An aspartate on a loop of the target, a pentapeptide repeat-containing protein from flowering plants (Mesangiospermae), lay where all three CDR loops of a nanobody met. Every structure and every shift in binding described here came from computation, and none was checked by experiment.

Target sequence: QGADLSDADLRNADFSLANVTKVNLTNANLEGALVTGNTSFKGSNIYGADFTDVPLRDDQRDYLCKIADGVNTTTGNATKETLFCK

Starting nanobody, numbered sequentially along the chain: QVQLVESGGGLVQAGGSLRLSCAASGSTGPFLSMGWYRQAPGKQREVVATSFLNGLTRYADSVKGRFTISRDNDKNTVDLQMNNLKPEDTADYYCRARPLGMRPDEPPYWGQGTQVTVSS

Computed backbone of the complex, before any changes:
């Protein structure tokens, strides 16, 4: 919460009990991170974040897709594509 | 070591159907995700569908309504039912599986691929 995790390698991290609000996730690699419906991303910066293989609920994905932008500087994956945004 | 083995690829006429299957050996799971990617000649590998342990499924827009992913957690298999196939679906199809609790530096597992060719 409130942390600066820009460019962080968060692959396979367990966020199931974590509060991810107002966190800087710019260009973070979240591939395979574990989240639940209790995990909130409100207020977080996800520009260039990679959400590949993150099990997001529809409401979580819809929220993130509204603010998704950028391409991850390490993986080369577009944030919108990793979230399956339309 | 986990091995993923794909089956079900082949040559099919446009409008036809194929069912791909992938079985994981060497591990009893659980897998956070199991899914399918594809790579056409000269193109980058792209995600087709992903099935998550919690029952969520996701599909690329290009295959929504035509492809259905399903998994059997007891057998550690993931299948892709491909209906109404189009020539643009021609590609090598790869199974991908991610065990729950992987360390950050561990890559997910990939199969060797199965070729799907859709003729017009």
């Amino acid at each position: 919460q409130g942390a600066d995790l820009s460019d962080a390698d968060l692959r396979n991290a367990d966020f199931s009990l974590a509060n991810v609000t107002k966190v800087n996730l710019t260009n973070a690699n979240l591939e395979g991170a574990l989240v639940t419906g209790n995990t909130s991303f409100k207020g977080s910066n996800i520009y260039g974040a990679d959400f590949t293989d993150v099990p997001l609920r529809d409401d979580q994905r819809d929220y993130l897709c509204k603010i998704a932008d950028g391409v991850n500087t390490t993986t080369g994956n577009a944030t919108k594509e990793t979230l399956f945004c339309k | 070591q986990v091995q993923l083995v794909e089956s079900g690829g082949g040559l099919v006429q446009a409008g036809g159907s194929l069912r791909l299957s992938c079985a994981a050996s060497g591990s009893t799971g659980p897998f956070l995700s199991m899914g399918w990617y594809r790579q056409a000649p000269g193109k980058q590998r792209e995600v087709v569908a992903t099935s998550f342990l919690n029952g969520l499924t996701r599909y690329a827009d290009s295959v929504k309504g035509r492809f259905t992913i399903s998994r059997d957690n007891d057998k550690n298999t993931v299948d892709l039912q491909m209906n109404n196939l189009k020539p643009e679906d021609t590609a090598d199809y790869y199974c991908r599986a991610r065990p729950l609790g992987m360390r950050p530096d561990e890559p997910p597992y990939w199969g060797q691929g199965t070729q799907v060719t859709v003729s017009s």

That aspartate, D53, and target E31 formed salt bridges with CDR3, whose backbone also bonded to target R11 and N12. CDR2 covered target P55 and reached the helix bearing D58 and R61. Each trial mutated the template, the best design so far, which was replaced only by a superior variant.

Trial 1 made R58Y+P99L. In CDR2, R58 had paired with target D58, hydrogen-bonded to the backbone of target L56 and rested against R61 and F84; P99 in CDR3 had no stable partner. The variant was far inferior by the score and could not be placed reliably. Losing the arginine's bonds was a plausible cause, though removing proline may also have loosened CDR3.

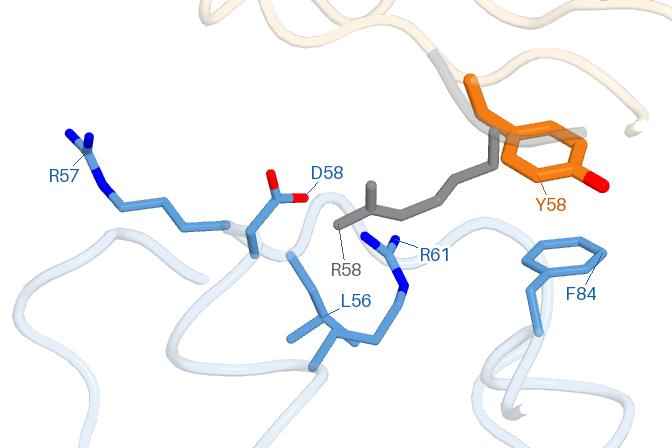
R58Y, with the old side chain in gray, the new in orange, and target L56, R57, D58, R61 and F84 in blue. In every panel, a dashed line is a polar contact in that particular model; some don't hold up in repeat predictions, and the text doesn't count them.

Trial 2 introduced N54D+R98N. N54 in CDR2 had grazed target P55, while R98 in CDR3 had bridged to target E31 and D53, touched G32 and bonded to N12. Predicted affinity was essentially unchanged. D54 found no lasting partner, and N98 hydrogen-bonded to target D53, perhaps sufficient while binder R96 still paired with both acids.

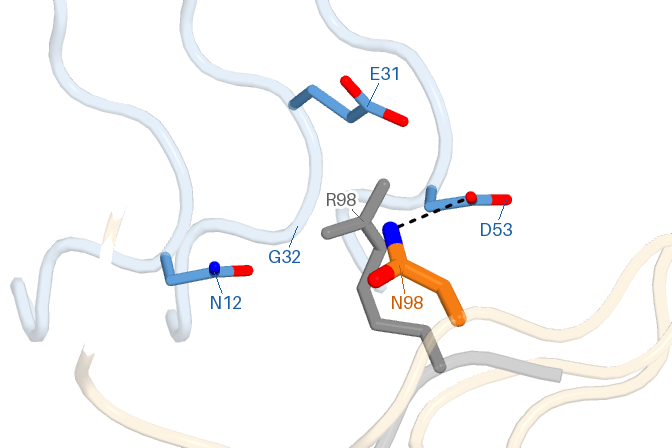
R98N beside target N12, E31, G32 and D53.

In trial 3, R103S+D105G altered CDR3, where R103 had bonded through its backbone to target N12 and D105 had brushed target R11. The modelled interface improved, and this became the template. S103 kept its bond, while the backbones of G105 and E106 engaged target R11 and N12, respectively, and those of binder M102 and P104 let go. Glycine's flexibility may have let the loop settle differently.

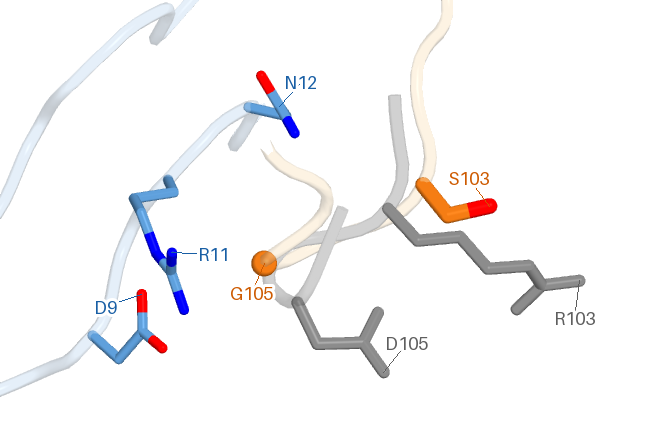
R103S+D105G near target D9, R11 and N12.

Trial 4 tested S33A+M102L. S33 in CDR1 now scarcely reached target D53, and M102 in CDR3 lay against target N12. Predicted affinity increased, and both mutations were kept. A33 packed against D53 and L102 preserved the N12 contact, suggesting a snugger fit, though neither could be credited alone.

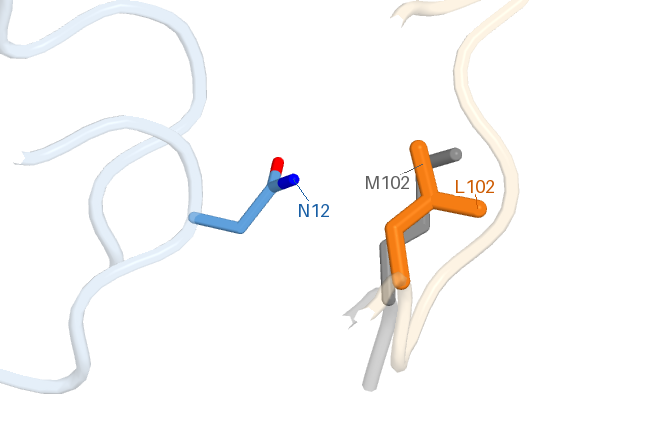
M102L beside target N12.

Trial 5, R58K+L102H, replaced the arginine spanning target L56 and D58 and the leucine on target N12. It was predicted to destabilize the complex greatly. H102 still met N12 and K58 kept the salt bridge, but the bond to the target backbone and the packing on R61 vanished. Charge alone apparently could not replace the broad guanidinium group, although histidine may have contributed.

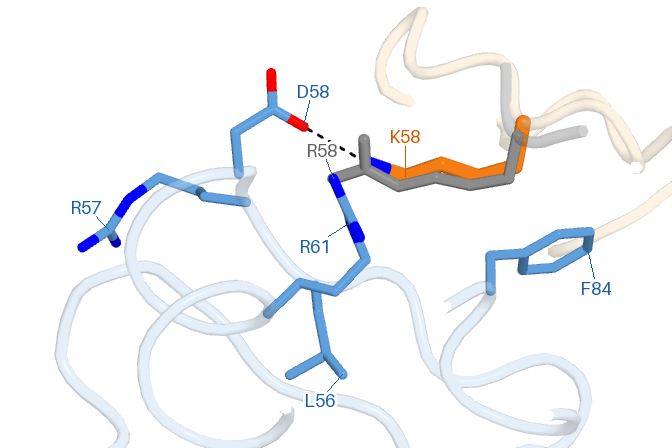
R58K among target L56, R57, D58, R61 and F84.

Trial 6 made F52Y+R96G. F52 in CDR2 had covered target D53, V54 and P55, and R96 had paired with target E31 and D53. The change was computed to be highly unfavorable, and no dependable binding geometry emerged. Glycine may have left the acids poorly compensated, or tyrosine's hydroxyl may have crowded the site.

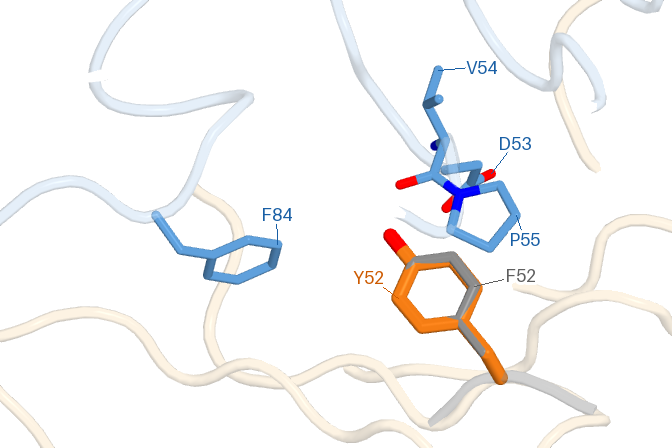
F52Y laid onto the template's pose, with target D53, V54, P55 and F84.

Trial 7 combined G29F+F52L+L56I. G29 in CDR1 had no regular contact, whereas binder F52 and L56 shared target P55. By the score, the variant merely matched the template. F29 stayed unengaged, I56 retained P55, and L52 held target D53 and P55 but not V54. An aromatic ring thus seemed dispensable at position 52.

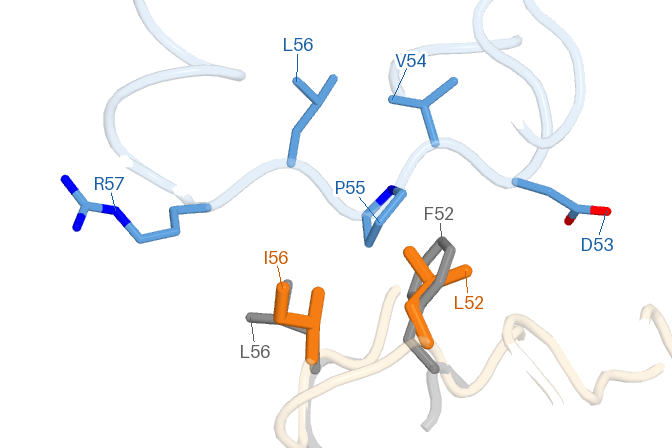
F52L+L56I along target D53, V54, P55, L56 and R57.

In trial 8, R58V+P104F changed the partner of target L56 and D58 and a CDR3 proline that skimmed target R11 and N12. Predicted affinity decreased sharply. F104 reached target A13, but V58 kept only target F84, and binder A33 left D53. Valine's inability to make the arginine's polar bonds was the likeliest reason.

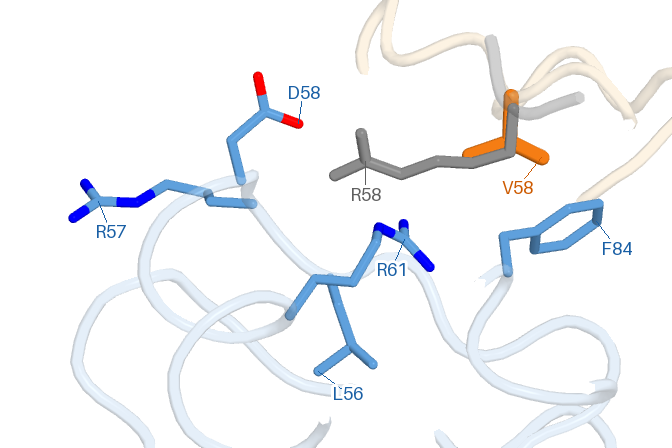
R58V with target L56, R57, D58, R61 and F84.

Trial 9 applied T28S+L102M+G105D. T28 in CDR1 had no steady partner, L102 touched target N12, and G105 bonded to target R11. The modelled interface deteriorated. S28 and M102 behaved like their predecessors, but D105 lost the R11 bonds and binder E106 released N12, again suggesting that this backbone arrangement needed glycine.

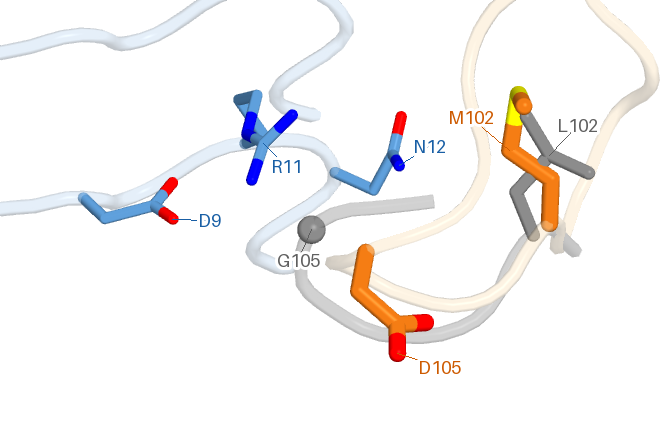
L102M+G105D near target D9, R11 and N12.

Trial 10, N54D+L102M, revisited the light contact with target P55 and the packing on target N12. It was computed to be neutral. M102 retained N12, D54 was unpaired, and binder L56 slipped off P55. Leucine and methionine appeared roughly interchangeable at position 102.

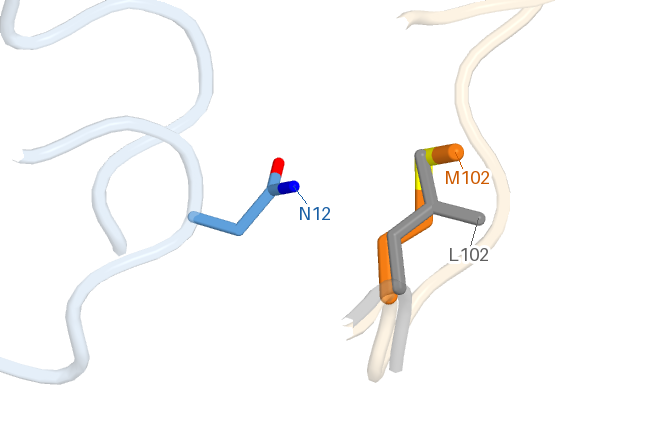
L102M beside target N12.

Trial 11 made N54T+S103Y, at residues that grazed target P55 and bonded to target N12, respectively. Predicted affinity held about level. Both contacts persisted, probably because position 103 bonded through its backbone whatever its side chain.

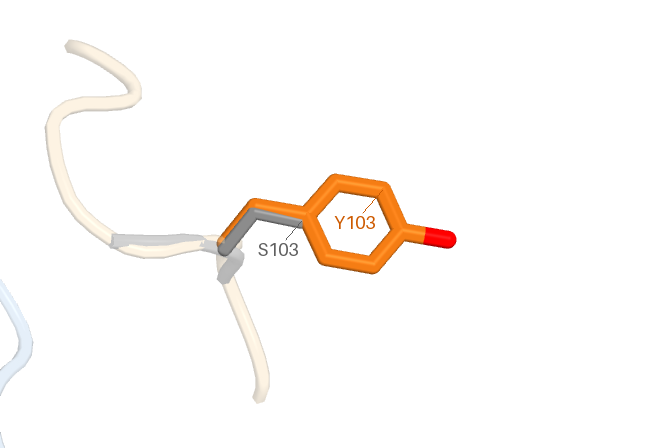
S103Y, with no target residue near enough to be drawn.

In trial 12, F52T+L102N put polar groups where the binder had covered target D53 through P55 and target N12. The result was far inferior by the score. N102 still touched N12, but T52 reached only P55, which binder L56 no longer contacted. Threonine was probably too small and polar to cover this patch.

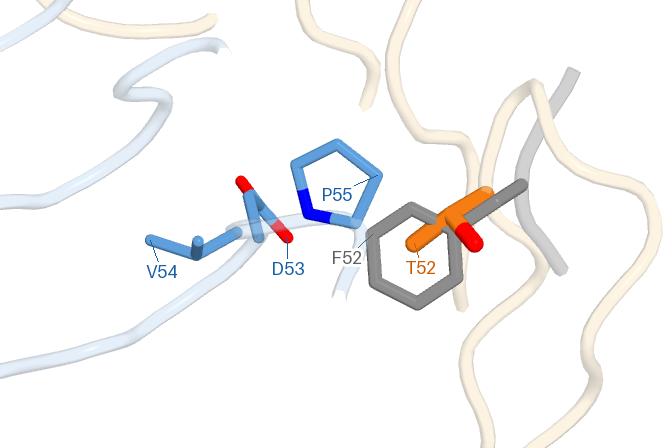
F52T facing target D53, V54 and P55.

Trial 13 introduced L56F+R98D. Binder L56 had rested on target P55, and R98 had paired with target E31 and D53. The mutations were predicted to destabilize the complex severely, leaving its arrangement uncertain. Since asparagine had been tolerated at position 98, repulsion between acids was likelier than mere loss of salt bridges, though phenylalanine's bulk could also have mattered.

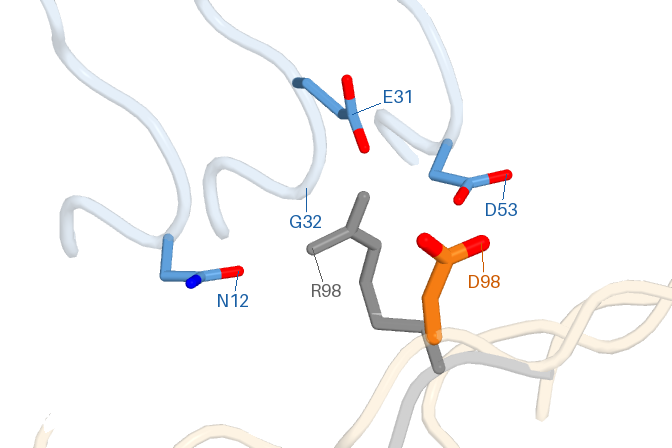
R98D laid onto the template's pose, with target N12, E31, G32 and D53.

Trial 14 joined F52L+N54D+L56I, all at CDR2 residues around target P55. The variant was superior by the score and became the template. D54 formed a salt bridge with target R57, I56 packed on P55 and R57, and L52 covered D53 and P55; binder L32 and L53 also gained packing. Each mutation had appeared in a neutral trial, so they may have cooperated, the altered packing bringing D54 within reach of R57.

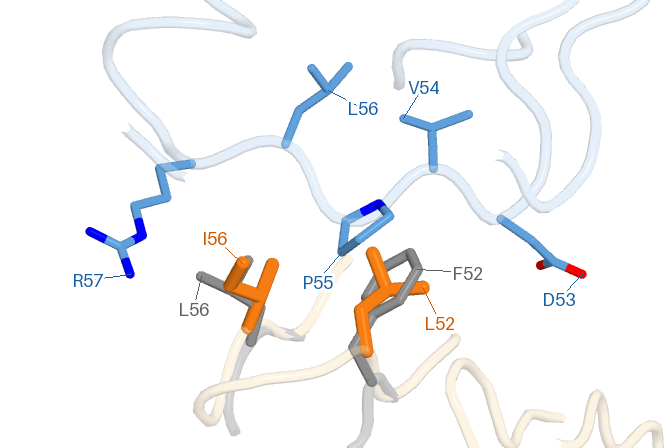
F52L+L56I beside target D53, V54, P55, L56 and R57.

Trial 15 tested R96K+L102V+G105A. R96 had bridged target E31 and D53, L102 had touched N12, and G105 had bonded to R11. Predicted affinity decreased. V102 kept its contact, but K96 paired only with D53, binder R98 also lost its E31 bridge, and A105 hardly reached R11. Either the thinner charge network or the lost backbone bonds could have been responsible.

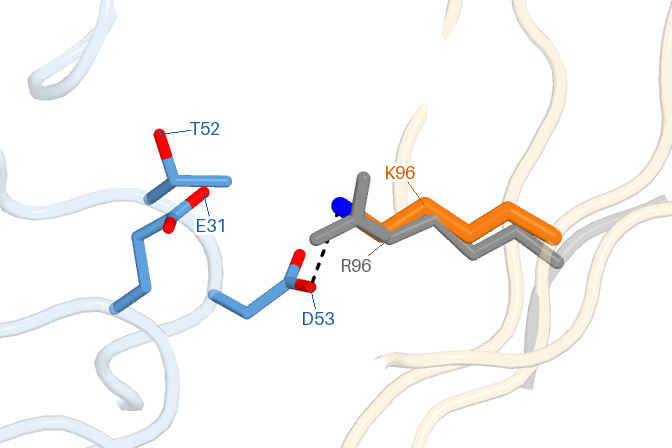
R96K near target E31, T52 and D53.

Trial 16 made L52F+R58L, where L52 had covered target D53 and P55 and R58 had bonded to target L56 and D58. This was computed to be unfavorable. F52 regained target V54, while L58 packed on R61 and F84 without polar bonds, and binder L32 and T50 lost packing. The missing arginine was again the probable cause.

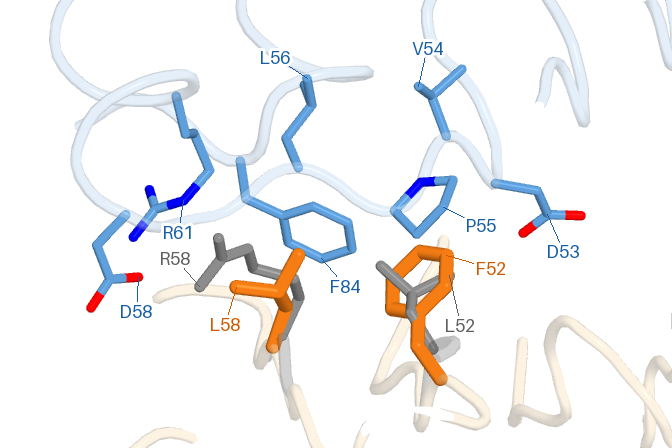
L52F+R58L with target D53, V54, P55, L56, D58, R61 and F84.

The best design came from trial 14 and carried S33A+F52L+N54D+L56I+M102L+R103S+D105G. It was far superior to the start by the score, with a confidently modelled interface.

Final sequence: QVQLVESGGGLVQAGGSLRLSCAASGSTGPFLAMGWYRQAPGKQREVVATSLLDGITRYADSVKGRFTISRDNDKNTVDLQMNNLKPEDTADYYCRARPLGLSPGEPPYWGQGTQVTVSS

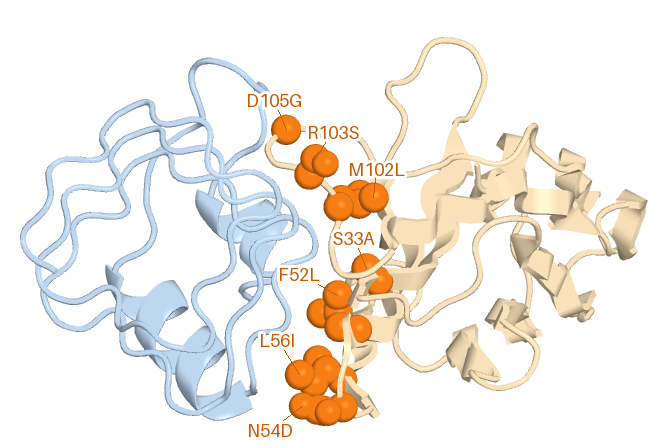
The final complex, with the target in pale blue, the binder in pale orange and the mutated side chains as orange spheres.

The predictions favored arginine at binder position 58, joining target D58 to the backbone of L56, and at 96, facing target E31 and D53. Every replacement of either fared worse, although always alongside other mutations. Around target P55 they favored sizeable hydrophobic residues at 52 and 56, best as leucine and isoleucine together with an aspartate at 54 for target R57. Alanine suited position 33, and glycine at 105 supported backbone bonding to target R11 and N12, while 102 and 103 allowed some variety. The choices to avoid appeared to be an acid at 98, a small polar residue at 52 and a side chain at 105.